The target is an SCP2 domain-containing protein from Desulfuromonadia.

Target sequence: MVEKIFATLEQHYQPGCVNEPVTFYFSIGAVKRTVFLQKDACRVELGRTVAEADCVCKMEENFFLKIWNDGYRPGLKDFLSGAIKSNDPQRLKLFLAAFGKGE

Starting nanobody (VHH), numbered sequentially along the chain: QVQLVESGGGLVQSGDSLRLSCTASGRTDLIDLMGWYRQAPGKRRELVADILRSGTIIYADSVKGRFTISRDNTKDTVYLQMNSLKPEDTAVYYCNADLRGSTDDYWGKGTQVTVSS

Every structure described here, and every gain, loss or tie, is a computed estimate rather than a measurement.

The first variant is Leu33Gly + Gly101Ala + Thr103Ser + Asp105Glu. In the binder's CDR3, Thr103 rests against target Val56, Lys85 and Ser86, and Asp105 forms a salt bridge with target Arg48, while binder Leu33 and Gly101 only graze the target. The variant is a poorer predicted binder than the starting design. It has no reliable modelled pose, and the loss cannot be assigned to any one mutation.

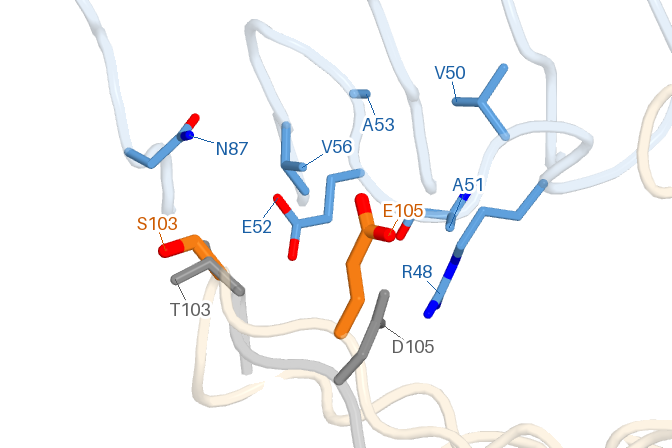
Thr103Ser + Asp105Glu near target Arg48, Val56 and Asn87, with old side chains in gray, new ones in orange and target residues in blue. Dashes in these pictures mark polar contacts in a single prediction; the text counts only contacts that most of the models share.

Asp98Ile replaces a CDR3 aspartate that hydrogen-bonds to target Tyr25, lies against it and pairs with target Lys58. This variant is expected to be a much weaker binder than the starting design. It cannot be placed on the target with confidence, probably because an isoleucine side chain can supply neither the hydrogen bond nor the negative charge.

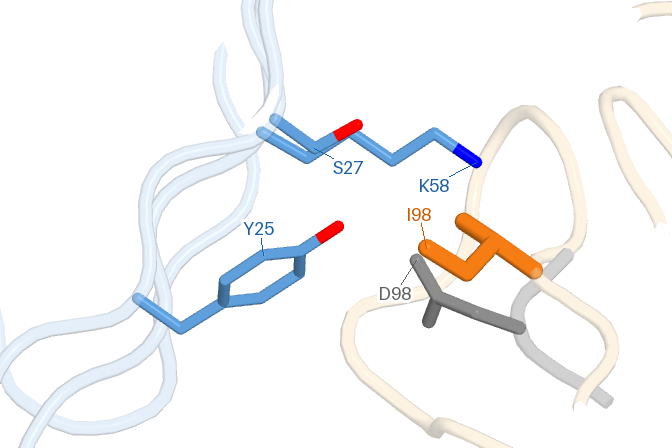
Asp98Ile beside target Tyr25, Ser27 and Lys58.

Thr103Arg puts a long, positive side chain where threonine meets target Val56, Lys85 and Ser86. By the score, it is far inferior to the starting design. No dependable pose emerges. Arginine may be too long for the site, and its charge is likely unwelcome beside the target's lysines.

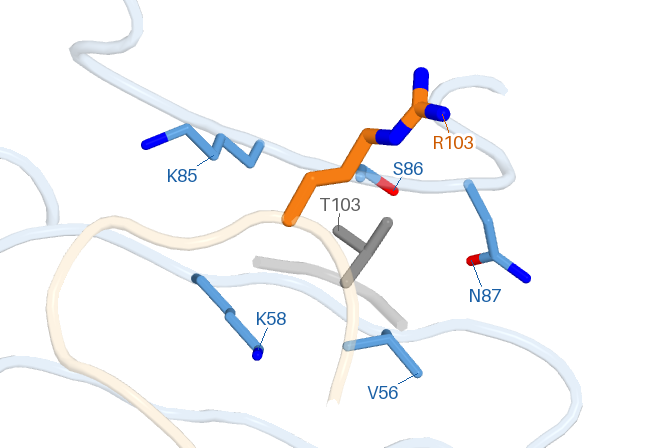
Thr103Arg among target Val56, Lys58, Lys85 and Ser86.

Leu52Phe makes an aromatic residue of the CDR2 leucine that leans on target Lys32. The result is a much poorer predicted binder. Its position on the target is uncertain, so there are no contacts to explain why this hydrophobic exchange costs so much.

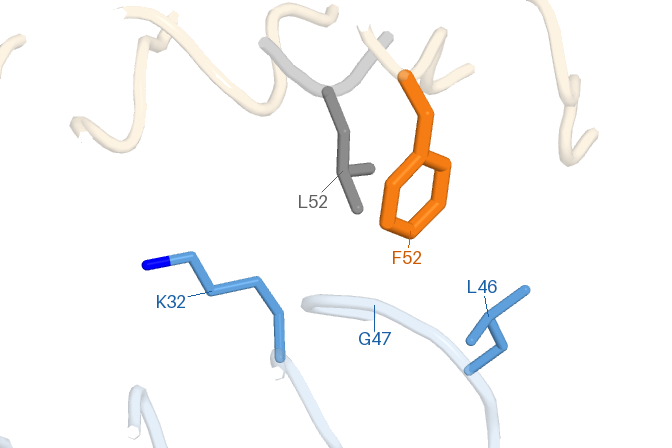
Leu52Phe with target Lys32, Leu46 and Gly47.

Leu33Tyr enlarges a CDR1 residue that only brushes target Tyr25 and Arg48. The variant scores about level with the starting design and is not kept. In a shifted pose, the tyrosine hydrogen-bonds to the backbone of target Gly29 and lies against target Lys32. Binder Asp32 loses its salt bridge to that lysine, among other changes, so gains and losses may cancel.

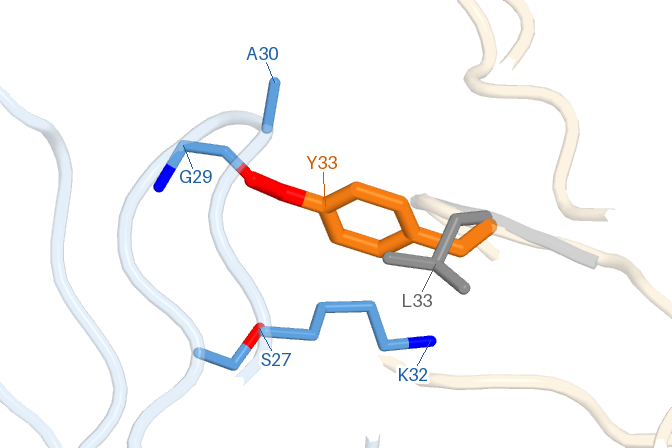
Leu33Tyr near target Gly29 and Lys32, with the old binder laid onto the new pose.

Asp105Glu lengthens the acid paired with target Arg48 by one methylene group. Binding is expected to be much weaker than for the starting design, and no trustworthy pose is found. Since the charge is unchanged, the trouble presumably lies in the reach or flexibility of the acid: an apparently conservative mutation can still be costly.

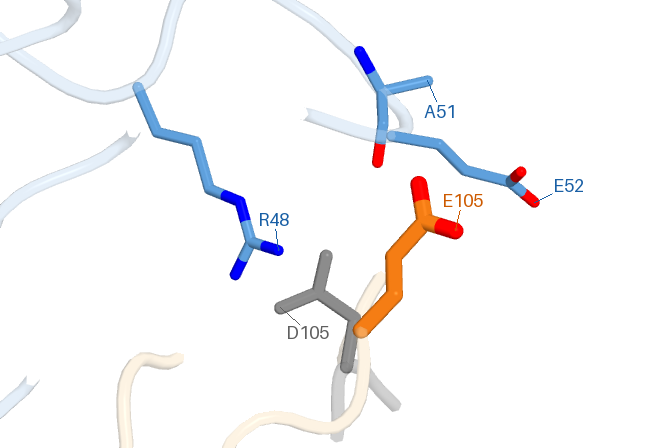
Asp105Glu next to target Arg48, Ala51 and Glu52.

Gly101Asp adds an acidic side chain at a CDR3 position in faint contact with target Lys85. This variant is a better predicted binder and becomes the best design so far. The aspartate still only grazes that lysine, so direct contacts do not explain the gain. Longer-range attraction to this basic surface or a less flexible loop could contribute.

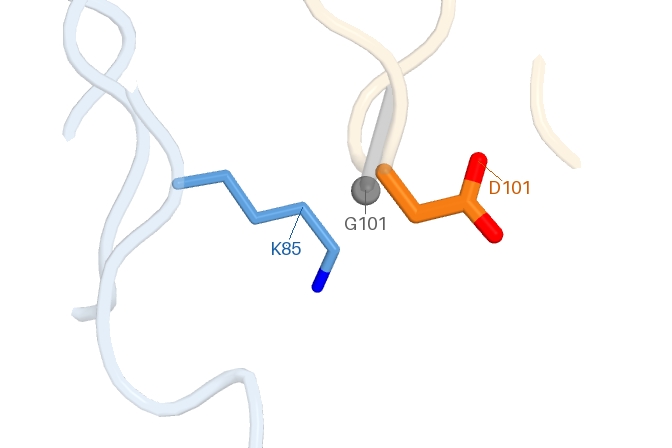
Gly101Asp and target Lys85.

With Gly101Asp carried forward, Leu52Gln puts an amide in place of the leucine that lay against target Lys32 in the starting complex. Predicted binding is essentially unchanged, and leucine stays. The pose moves, and the glutamine touches target Ala30 and hydrogen-bonds to its backbone. That gain may be offset by binder Tyr37 losing its hold on target Val50.

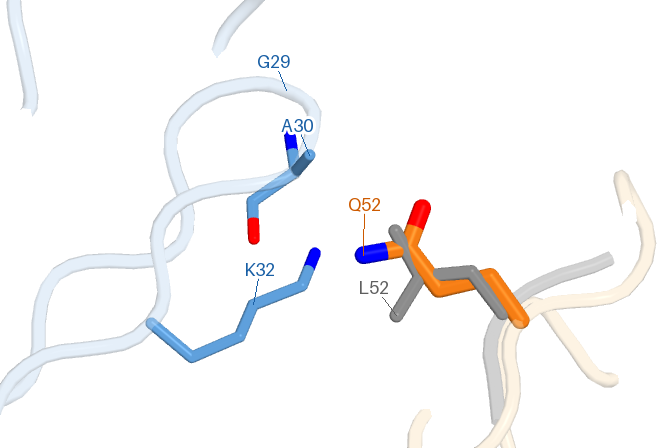
Leu52Gln near target Gly29, Ala30 and Lys32, with the old binder superimposed on the new pose.

Asp98Glu extends the acid that engages target Tyr25 and Lys58. The variant is superior by the score to the best design so far, and the mutation is carried forward. Glutamate keeps both partners and adds a salt bridge to target Arg48, suggesting that the extra reach lets one carboxylate serve both basic residues. The pose also shifts, pairing binder Arg44 with target Glu45, which may help as well.

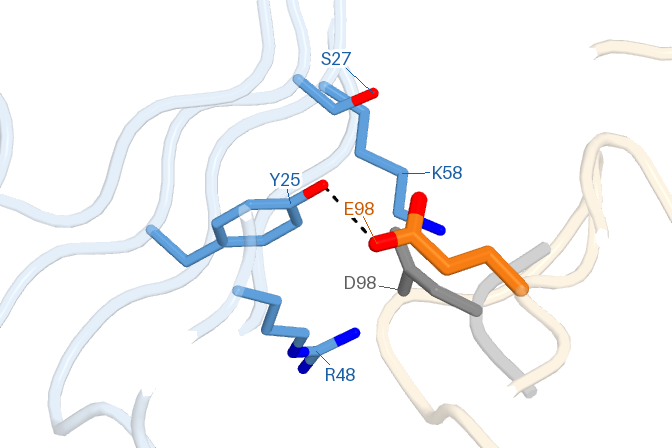
Asp98Glu with target Tyr25, Arg48 and Lys58.

Leu33Ile + Thr56Ser + Thr103Asp + Asp105Pro alters all three CDRs. Binder Leu33 now rests on target Lys32, and binder Thr56 skims target Ala30. Binder Thr103 has added a backbone hydrogen bond with target Arg48, the salt-bridge partner of binder Asp105. The combination is expected to be a far weaker binder than the best design so far. Binder Asp103 retains only target Lys85, and the proline touches target Arg48 without a salt bridge. A charge beside hydrophobic target Val56 is one plausible cause, though no mutation is isolated.

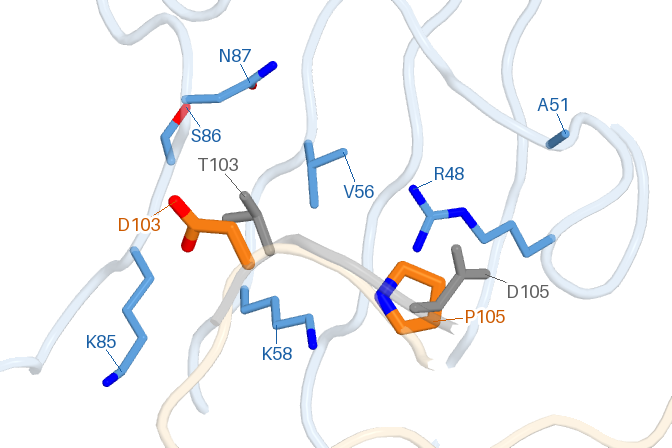
Thr103Asp + Asp105Pro near target Arg48, Val56, Lys85 and Ser86.

Leu33Val + Leu52Trp + Thr103Val + Asp105Leu changes the leucines that now touch target Lys32 and Ala30, respectively, along with the same CDR3 threonine and aspartate. It is a far better predicted binder and takes over as the best design so far. In a shifted pose, the tryptophan spans target Lys32, Leu46 and Gly47, and the valines preserve the earlier packing. Binder Leu105 lies along target Arg48, which gains a hydrogen bond from binder Tyr37. Broader nonpolar contact seems to outweigh the lost salt bridge, but the credit belongs to the set. Despite the phenylalanine result, position 52 can hold an aromatic ring in this setting.

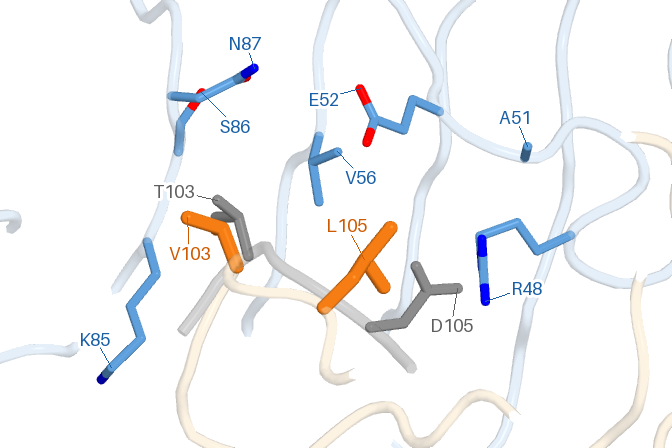
Thr103Val + Asp105Leu near target Arg48, Val56, Lys85 and Ser86.

On that background, Arg100Leu removes the charge of a CDR3 arginine that hardly reaches target Lys58. The score puts the variant far below the best design so far. The leucine makes only a glancing contact with target Lys85, and the interface offers no clear explanation. The arginine might instead matter to the shape of the loop.

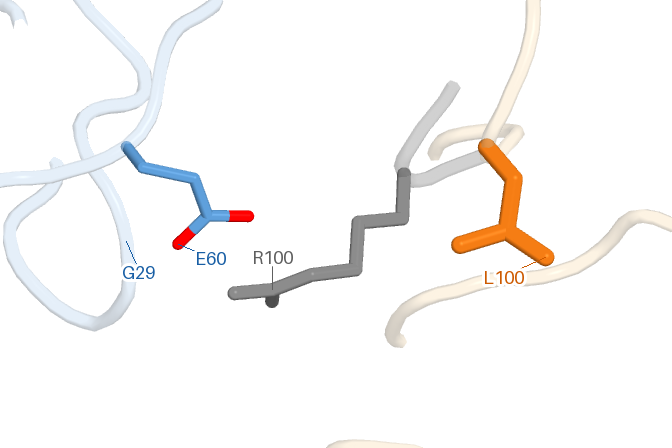
Arg100Leu with target Gly29 and Glu60.

Val103Ile adds a carbon to the side chain seated on target Val56, Lys85 and Ser86. The variant is expected to bind about as well as the best design so far, so valine remains. Isoleucine keeps those contacts and also reaches target Lys58 and Asn87. The site appears to have room for it, but touching more residues brings no clear benefit.

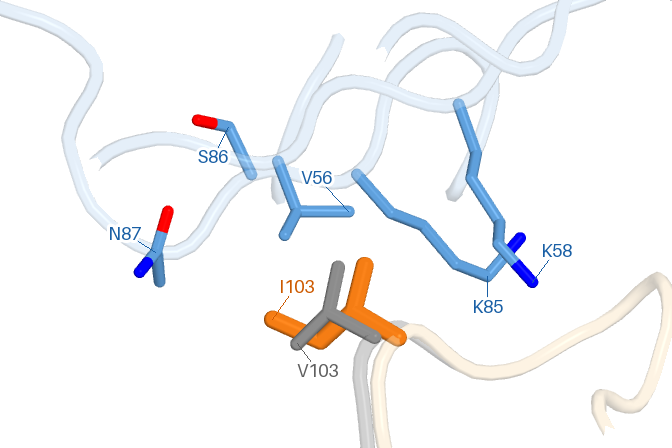
Val103Ile among target Val56, Lys58, Lys85, Ser86 and Asn87.

Ile58Met + Asn96Gly + Arg100Trp + Asp101Glu replaces an isoleucine lying on target Leu46, an asparagine hydrogen-bonded to target Arg48, and two loop residues at the fringe of the interface. A much poorer predicted binder results. The pose changes, the methionine leaves target Leu46, and glycine loses the hydrogen bond, while the tryptophan and glutamate only skim target Lys85. Either lost contact could matter, as could removing binder Arg100.

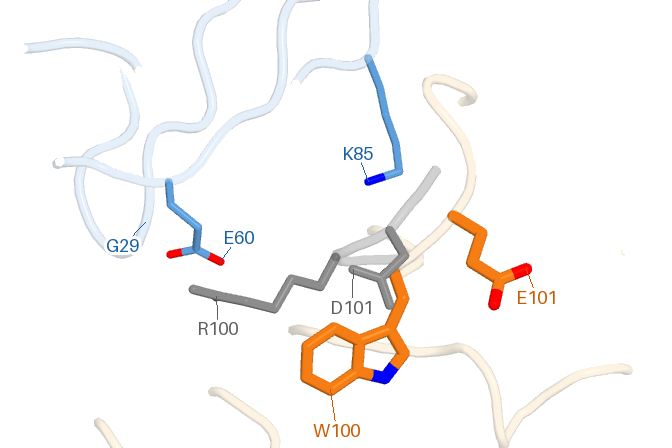
Arg100Trp + Asp101Glu with target Gly29, Glu60 and Lys85.

Asp50Tyr introduces a ring at a CDR2 position that scarcely meets target Arg48. It is far inferior by the score to the best design so far. The tyrosine does hydrogen-bond to target Tyr25 and the backbone of target Arg48, and it presses against target Gly47 and Arg48. However, binder Val33 loses target Lys32 and binder Trp52 loses target Leu46, so the ring may make its contacts at its neighbours' expense.

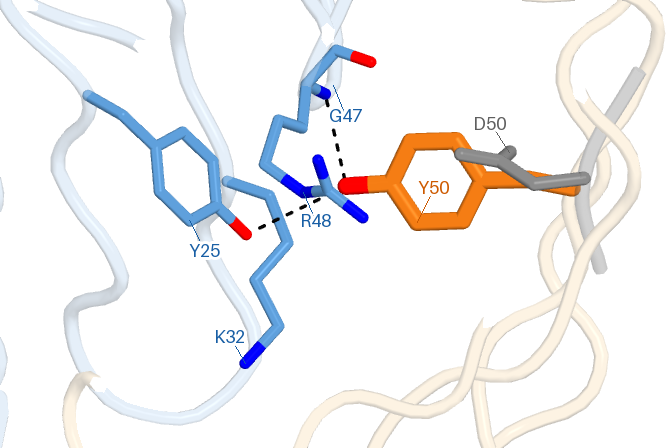
Asp50Tyr beside target Tyr25, Lys32, Gly47 and Arg48.

Trp52Ser + Ile58Val + Arg100Glu + Val103Ile shrinks both CDR2 residues that cover target Leu46, reverses a charge near target Lys58 and enlarges the valine on target Val56. This variant is expected to be a much weaker binder. The serine has no stable contact, binder Val58 still touches target Leu46, and binder Glu98 loses its salt bridge to target Arg48. Because Val103Ile alone is neutral, losing the tryptophan or the arginine is a likelier cause.

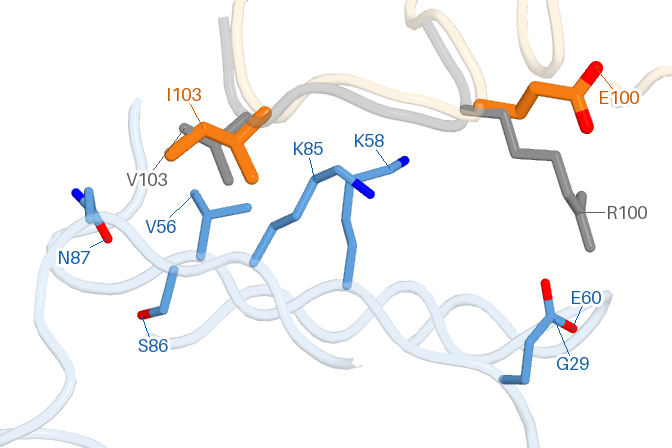
Arg100Glu + Val103Ile near target Val56, Lys58, Glu60 and Lys85.

In Asn96Gly + Asp101Glu + Ser102His + Leu105Tyr, the outgoing asparagine and leucine both contact target Arg48, the aspartate grazes target Lys85, and the serine's backbone hydrogen-bonds to target Lys58. By the score, the variant is far inferior to the best design so far. The histidine keeps the backbone bond and the tyrosine still lies on target Arg48, but that arginine loses its bonds to binder positions 96 and 98. Loosening this polar network probably contributes, although the mutations cannot be separated.

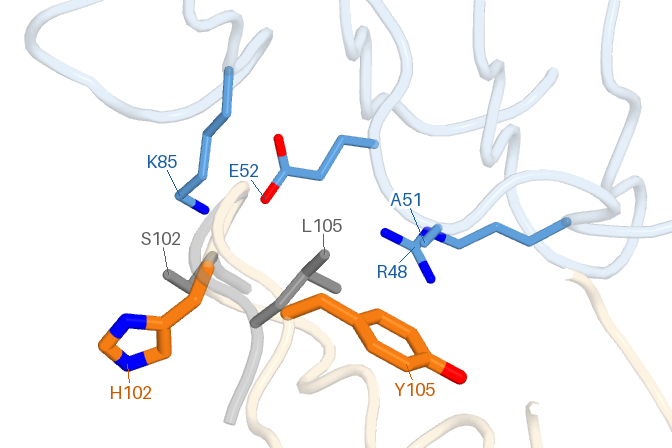
Ser102His + Leu105Tyr with target Arg48, Ala51, Glu52 and Lys85.

Val33Asn + Glu98Gln + Arg100Asp + Val103Arg swaps the valines on target Lys32 and Val56 for polar residues, neutralizes the glutamate bridging target Arg48 and Lys58, and reverses the charge at binder position 100. It is a much poorer predicted binder, with no pose that can be trusted. This agrees with the single mutations that removed the acid at 98, removed the arginine at 100 or placed arginine at 103.

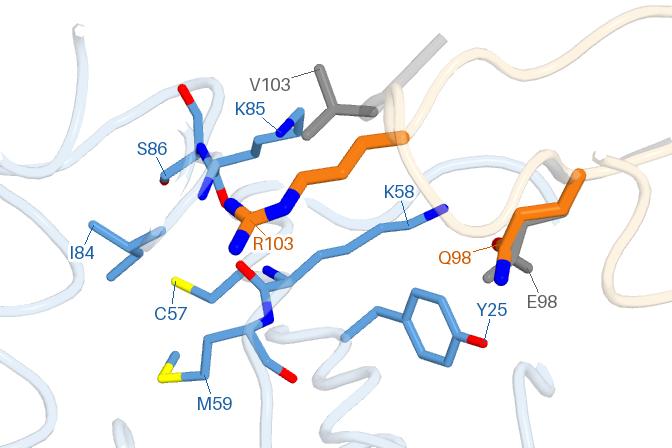
Glu98Gln + Val103Arg near target Tyr25, Lys58 and Lys85, with the variant laid onto the earlier design's pose.

The best design overall carries Leu33Val + Leu52Trp + Asp98Glu + Gly101Asp + Thr103Val + Asp105Leu. It is a far better predicted binder than the starting nanobody, and its interface is modelled with confidence.

Final sequence: QVQLVESGGGLVQSGDSLRLSCTASGRTDLIDVMGWYRQAPGKRRELVADIWRSGTIIYADSVKGRFTISRDNTKDTVYLQMNSLKPEDTAVYYCNAELRDSVDLYWGKGTQVTVSS

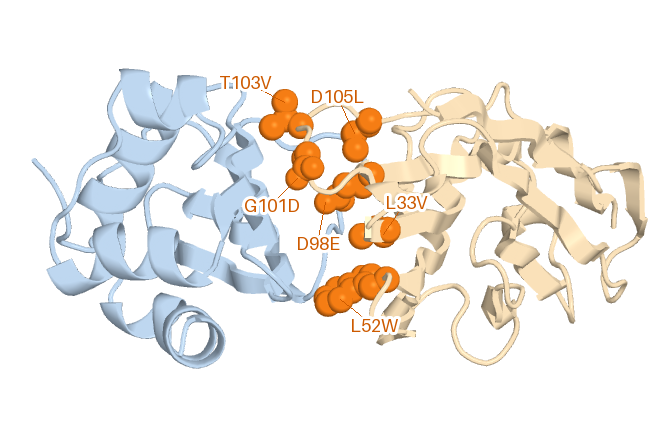
The whole final complex, with the target in pale blue, the binder in pale orange and side chains that differ from the start as orange spheres.

Against this target, the predictions favor an acid at binder position 98, preferably glutamate, which reaches target Tyr25, Arg48 and Lys58 at once. Binder Tyr37 and Asn96 add hydrogen bonds to target Arg48, and the backbone of binder Leu99 and Ser102 holds target Lys58. Arginine at binder position 100 and aspartate at 101 are also favored, although neither makes much direct contact.

Around this polar core, the predictions favor nonpolar packing. Binder position 103 suits valine or isoleucine against target Val56, Lys85 and Ser86. Binder Trp52 and Ile58 cover target Leu46, binder Val33 meets target Lys32, and binder Leu105 lies along target Arg48. The benefit of the binder's Val33, Trp52, Val103 and Leu105 is established only as a group.

The predictions disfavor losing the acid at binder position 98, a charged residue at 103 and tyrosine at 50, as well as phenylalanine at 52 or glutamate at 105 in the starting background. Glycine at 96 appears only in much poorer combinations and is also best avoided. A new side chain's extra contacts are a poor guide on their own, especially when neighbouring residues lose theirs.